# Shaping a minibinder against a Kribbella DUF3168 protein

The target is a DUF3168 domain-containing protein from Kribbella, possibly just one domain of it.

Target sequence: MALSATRTAIAAALSAVDGVTGYVARPTVWGSGDAVVFLDRLEKVEGVITQATWRIVLLLSGDEGVAIDQLDTLFDPIIEATRSEIFIDSASPELIPSEGGPMTAIVFLARSE

The starting binder, 76 residues long: SNYNLSAAELEALRLLRKELKDDAFELRDRVTDPEVKREILALIYEANDEMIKMPSEEDIREYFREVVRKIRRVMQ

Co-folded model of the target and the binder:
Amino acid sequence: MALSATRTAIAAALSAVDGVTGYVARPTVWGSGDAVVFLDRLEKVEGVITQATWRIVLLLSGDEGVAIDQLDTLFDPIIEATRSEIFIDSASPELIPSEGGPMTAIVFLARSE
Amino acid sequence: SNYNLSAAELEALRLLRKELKDDAFELRDRVTDPEVKREILALIYEANDEMIKMPSEEDIREYFREVVRKIRRVMQ
């Protein structure tokens, strides 16, 4: 399993989506459309493999209502763009602390091998 | 848990699962009905969950043939 290579591939795949730029480290300015790929955990799956769970944090506008509308637009393109690297299990709105106050993000939980 | 496989054997199984997953998505790409595309996606996710438990290429290929039959049935 090559975790660093997989993380880079996920970020590159995310960047193929219009309005989304994928990162493997928090950018200096983390703005709307920026998605950072975090390793959430490694799990041993009975049978054959160790499976990685990824936490992908896509920062959106600070307005939750607008962020949900953006998710309606972005969810399917993100699944399609990343399908050869990961399986996305969920997408949830979360508030992320920032200098200007909380910003809305969509957090995707995904699996890879 | 399959502790008897070498690193090379584990990598071969990983590559096989990726190839079969890509094949299943290519079948899905032929479909335009959103409801049918969603059903096929659910089948692909289920197949991935099962194939990662299988310790041999023979078991994976035998199982995947059944997955393809299910996908083609939904496509009709």
């Amino acid at each position: 399993m090559a975790l660093s290579a997989t993380r880079t591939a996920i970020a590159a795949a995310l960047s193929a989506v219009d309005g989304v730029t994928g990162y493997v480290a928090r950018p200096t300015v983390w703005g709307s459309g920026d998605a950072v790929v975090f390793l959430d955990r490694l799990e041993k799956v009975e049978g054959v493999i160790t499976q990685a769970t990824w936490r992908i944090v896509l920062l959106l506008s600070g307005d939750e209502g607008v962020a949900i509308d953006q998710l309606d637009t972005l969810f399917d393109p993100i699944i399609e763009a990343t399908r050869s690297e990961i399986f996305i299990d969920s997408a949830s709105p979360e508030l992320i602390p920032s200098e200007g106050g909380p910003m809305t993000a969509i957090v995707f939980l995904a699996r890879s091998e | 848990s399959n502790y008897n496989l070498s690193a090379a054997e584990l990598e071969a199984l990983r590559l096989l699962r990726k190839e079969l997953k890509d094949d299943a998505f290519e079948l899905r790409d032929r479909v335009t009905d959103p409801e049918v595309k969603r059903e096929i996606l659910a089948l692909i996710y289920e197949a991935n969950d099962e194939m990662i438990k299988m310790p041999s290429e023979e078991d994976i290929r035998e199982y995947f043939r059944e997955v393809v039959r299910k996908i083609r049935r939904v496509m009709q």

The site on the target combines a helical stretch (D76, I79, E80, R83, S84), strands (V45, V48, I49, Q51, F87, I88, R111) and loops (E46, G47, E113). The binder meets it with its first two helices. Every structure and outcome here is computed, with nothing measured in a lab.

## Around the target's helix and F87

What do D23E in helix 1 and P55G in a loop do? Predicted affinity holds steady. Position 23 has no lasting target contact with either acid, and G55 only grazes the target's V48. The starting design remains the running best.

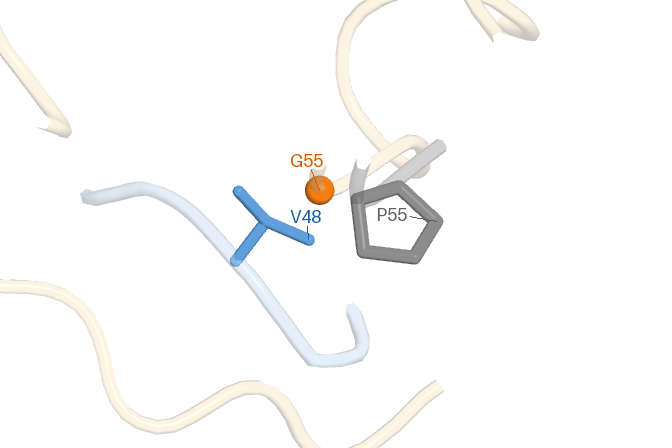
P55G near the target's V48, with old side chains gray, new ones orange and target residues blue. The close-ups each come from a single predicted structure, whose polar contacts are dashed; the description keeps to bonds found in a majority of the models.

How about F25D with D29Q, both in helix 1? This mutant is predicted to bind worse and cannot be placed reliably on the target. F25 lay against the target's R83, and D29 formed a salt bridge with it, despite the like-charged E80 nearby. Disturbing both partners of that arginine may be the cost.

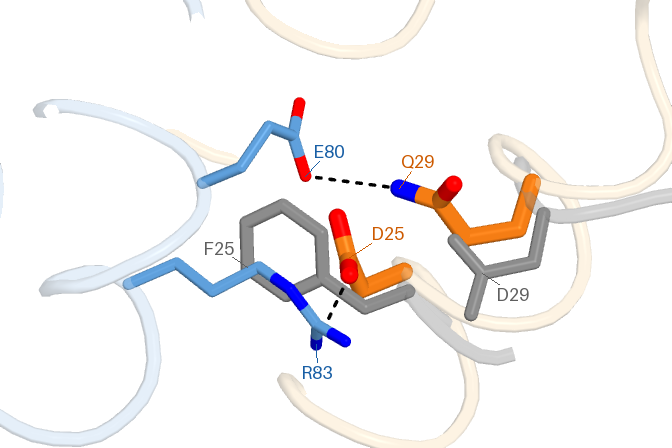
F25D and D29Q with the target's E80 and R83.

What happens with R28Q, on the same helix? Predicted affinity rises, giving a new running best. A salt bridge to the target's E80 gives way to a faint contact with R83, while the binder's K21 trades a hydrogen bond to R83's backbone for a salt bridge with E113. Perhaps removing a positive charge near R83 outweighs the lost pairing.

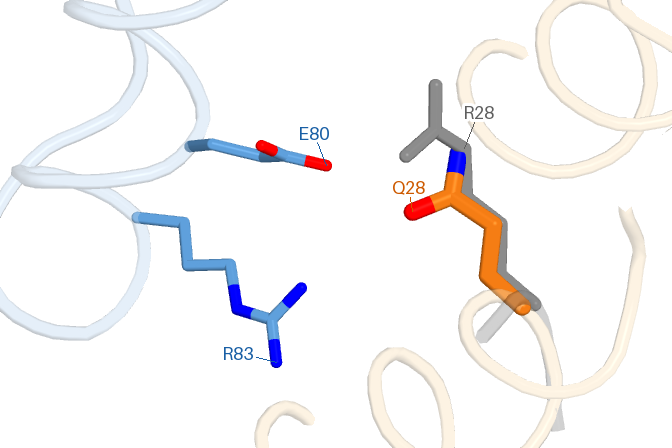
R28Q with the target's E80 and R83.

And A8E with F25N in helix 1? The pair is predicted to bind worse. Position 8 stays clear of the target. F25 touched the target's R83 and F87, whereas N25 reaches only R83, to which the binder's Q28 gains a hydrogen bond. Lost aromatic packing could matter here, but neither substitution is isolated.

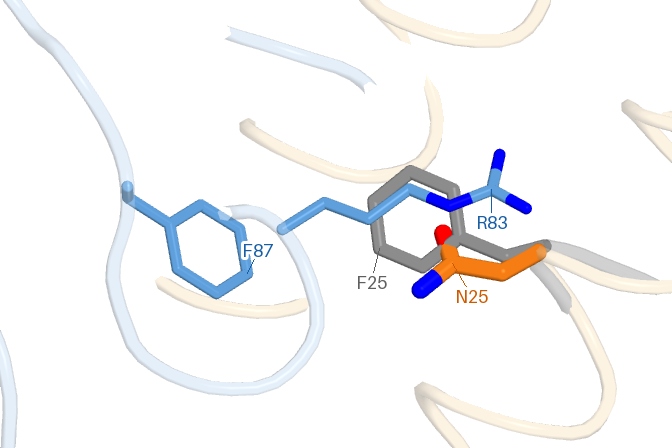
F25N with the target's R83 and F87.

Does N48H in helix 2 make a difference? Predicted affinity is essentially unchanged, and the substitution is not kept. Histidine retains contact with the target's F87 and adds E113. The binder's K21 leaves E113 to hydrogen-bond with the backbone of R83 and S84, and its I44 slips off F87. Gains and losses seem to cancel.

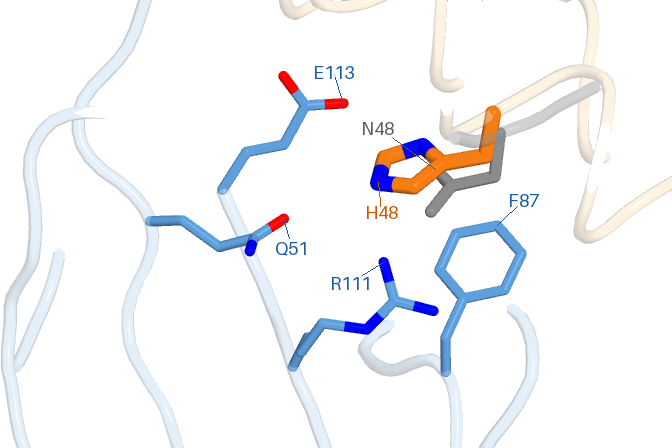
N48H with the target's Q51, F87, R111 and E113.

What of D29Y, N48I and K53R, spread over both helices? Predicted affinity falls steeply, and no dependable pose emerges. Tyrosine cannot replace D29's salt bridge to the target's R83, isoleucine removes a polar group beside F87, and K53 only skimmed E46 and V48. The lost acid is a plausible cause, though all three changed together.

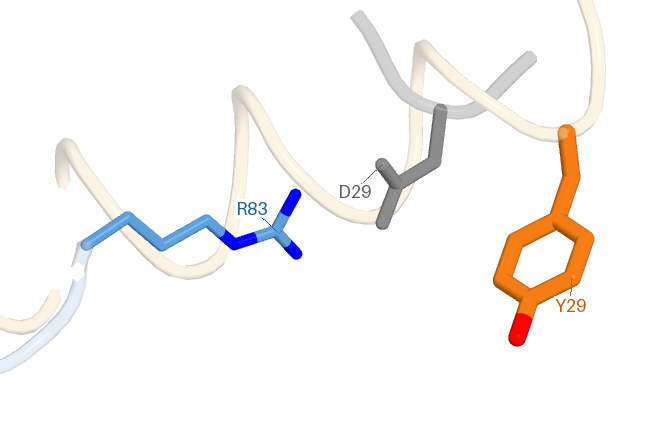
D29Y by the target's R83, with the mutant laid onto the earlier design's pose.

Now suppose F25N, N48H and K53R come together? The mutant is predicted to bind better and becomes the running best. N25 keeps the target's R83, H48 keeps F87, and R53 brushes V45 and E46. The binder's K21 again moves from E113 to the backbone of R83 and S84, and I44 again loses its hold on F87. Each substitution has appeared in an unimproved mutant, so context seems to matter. The contacts do not explain the gain.

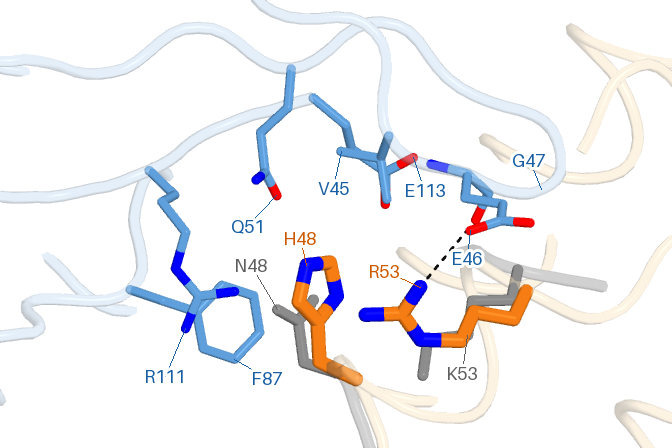
N48H and K53R with target residues including V45, E46, F87 and E113.

## The two ends of the site

What follows from N2L near the N-terminus and R73A in helix 3? Predicted affinity climbs, and both are carried forward. N2 hardly reached the target's G47, but leucine nestles against E46, V48 and I49. The binder's R53 settles against E46, while Y3 leaves G47. With position 73 off the interface, covering the greasy strand residues is the likelier benefit, though it is not isolated.

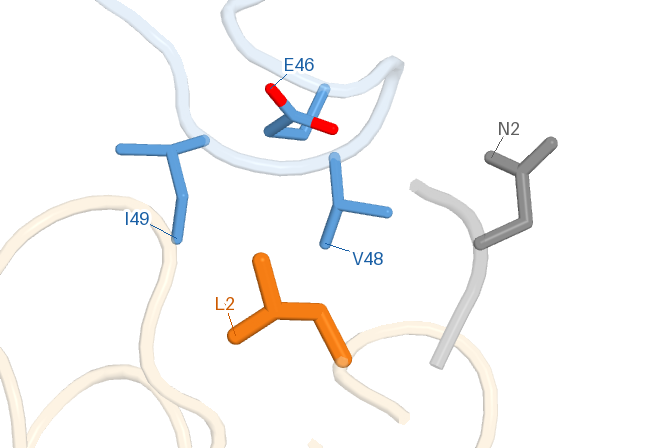
N2L with the target's E46, V48 and I49, the old binder laid onto the new pose.

How does L41R in helix 2 fare? It is predicted to bind better and joins the running best. Leucine rested on the target's I79. Arginine preserves that contact and adds a salt bridge to D76. Its long hydrocarbon stem and charged tip seem well matched to a hydrophobic residue beside an acid.

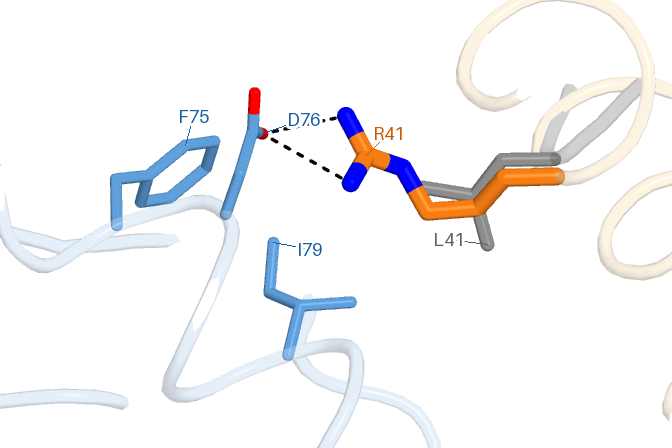
L41R with the target's F75, D76 and I79.

## The central strands and E113

What if K18V in helix 1 accompanies Y45F and D49L in helix 2? Predicted affinity drops sharply. V18 loses a light touch on the target's S84. F45 still meets F87 but loses I88, including the hydrogen bond to its backbone, and L49 cannot form a salt bridge with R111. New polar links from the binder's Q28 and R41 to E80 do not compensate. The center probably depends on its polar partners.

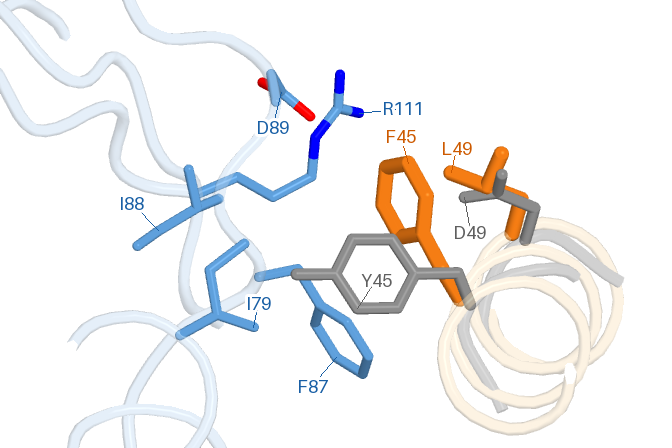
Y45F and D49L with target residues including F87, I88 and R111.

Where does I44F, in helix 2, lead? Predicted affinity falls. Phenylalanine turns a marginal contact with the target's F87 into real packing. However, the binder's N25 loses a backbone hydrogen bond to R83, and H48 loses its hydrogen bond to Q51 and contact with E113. The larger ring may push the surrounding interface out of position.

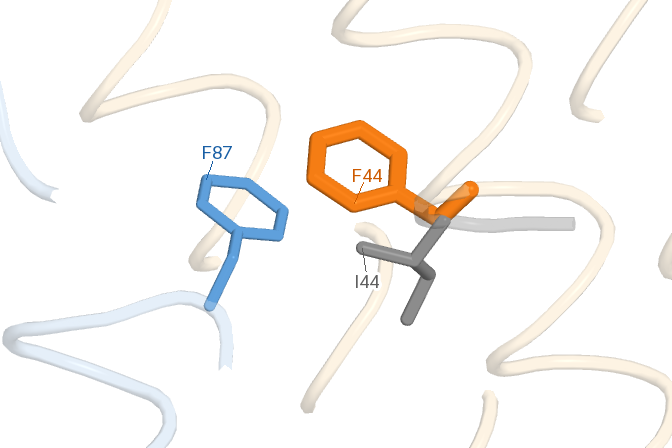
I44F with the target's F87.

What about R17P and H48T, one in each of these helices? The mutant is predicted to bind far worse, with no trustworthy placement. R17 formed a salt bridge with the target's E113, while H48 hydrogen-bonded to Q51 and touched F87 and E113. Proline removes the charge and tends to break helices, and threonine has less reach. Either could contribute.

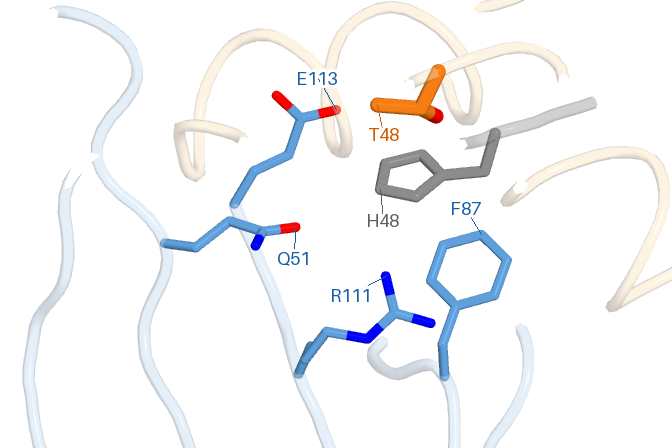
H48T with the target's Q51, F87, R111 and E113, the mutant laid onto the earlier design's pose.

And R14H in helix 1 with R41D in helix 2? Predicted affinity plunges. H14 keeps contact with the target's E113 and adds a hydrogen bond, but D41 loses both D76 and I79. The binder's Y45 swings from I88's backbone toward D89 and R111, and K21 and N25 each lose a hydrogen bond. An acid facing D76 is the main suspect, consistent with the gain from L41R.

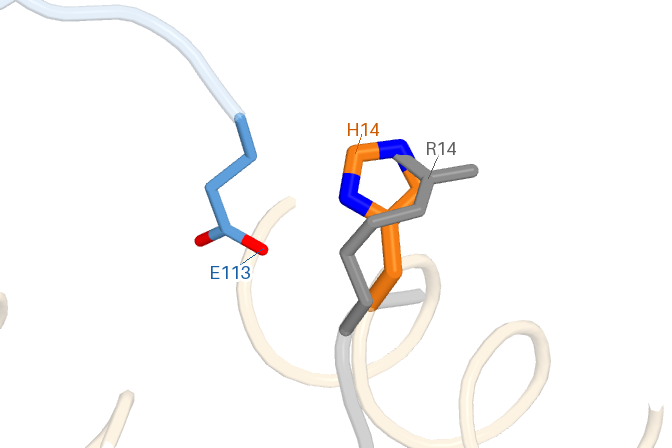
R14H with the target's E113.

## The strand and loop from V45 to Q51

What comes of I52Q and R53K, late in helix 2? The pair is predicted to bind better and becomes the running best. I52 lay against the target's V45, I49 and Q51. Glutamine keeps I49 and hydrogen-bonds to Q51 and E113, as the binder's H48 releases Q51. K53 touches E46 without arginine's salt bridge, and the binder's Y3 returns to G47. An amide may suit this partly polar patch, although the credit cannot be divided.

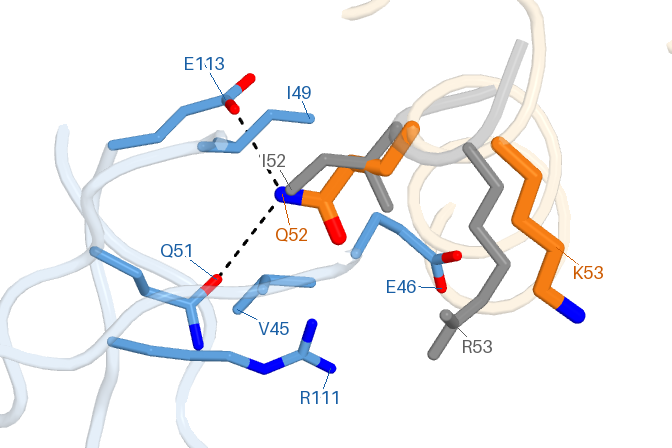
I52Q and R53K with target residues including E46, I49, Q51 and E113.

How do L10V and R14Y in helix 1 compare? Predicted affinity declines. The shorter valine scarcely reaches the target's V48, and Y14 touches E113 without offering a positive charge. The binder's Y3 also leaves G47 and V48, and K18 loses its hydrogen bond to S84's backbone. Thinner hydrophobic cover and a poorer charge match may both matter.

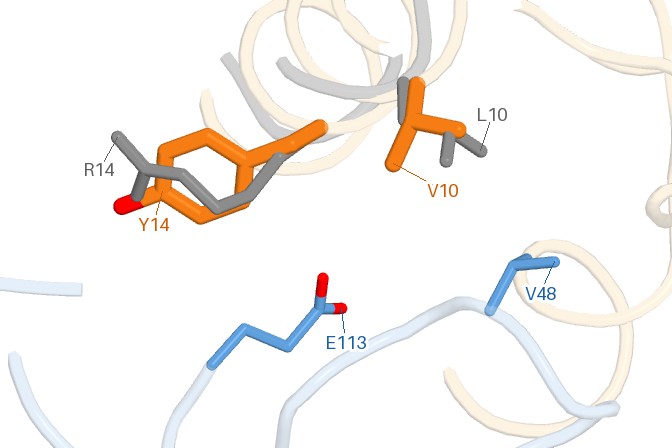
L10V and R14Y with the target's V48 and E113.

What does K53N do alone in helix 2? It is predicted to bind worse. Asparagine still touches the target's E46, and the binder's L2 gains V48, but Y3 loses G47 and Q52 loses I49. A long, positive side chain probably suits this acidic loop better, even without a salt bridge.

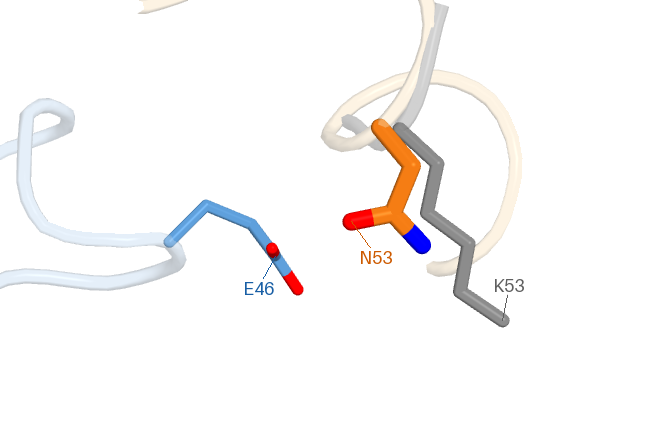
K53N with the target's E46.

## What this target wants

The best design overall carries N2L, F25N, R28Q, L41R, N48H, I52Q and R73A, with position 53 back at lysine. It is predicted to bind far better than the start, with a confidently modelled interface.

Its sequence: SLYNLSAAELEALRLLRKELKDDANELQDRVTDPEVKREIRALIYEAHDEMQKMPSEEDIREYFREVVRKIRAVMQ

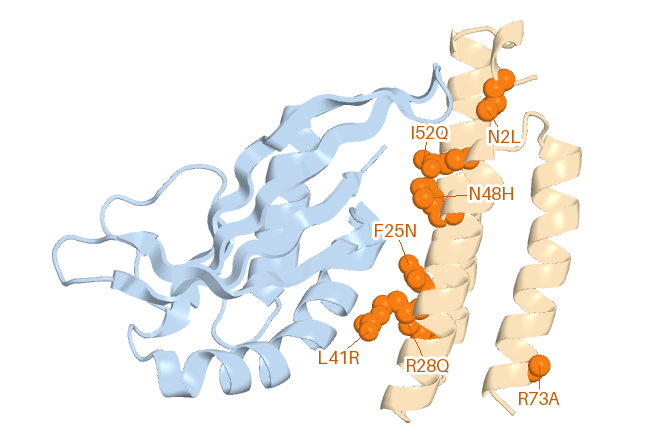
The final complex, with the target pale blue, the binder pale orange and side chains that differ from the start as orange spheres.

Along the target's helix, the predictions favor arginine at binder position 41, spanning D76 and I79, with the untested R38 also pairing with D76. Around the target's R83, they favor an acid at 29 and neutral glutamine at 28, while the binder's K18 and K21 hydrogen-bond to the backbone nearby.

In the center, they favor the binder's Y45, which covers the target's F87 and bonds to I88's backbone, and D49 opposite R111. The binder's R14, R17, H48 and Q52 surround the target's E113. Toward the target's E46 and V48, they favor leucine at binder positions 2 and 10, supported by Y3, and a long basic residue at 53.

The predictions disfavor extra bulk at binder position 44 and asparagine at 53. On evidence from combined substitutions, they also argue against an acid at 41, proline at 17, and removing the polar groups at 29, 45 and 49.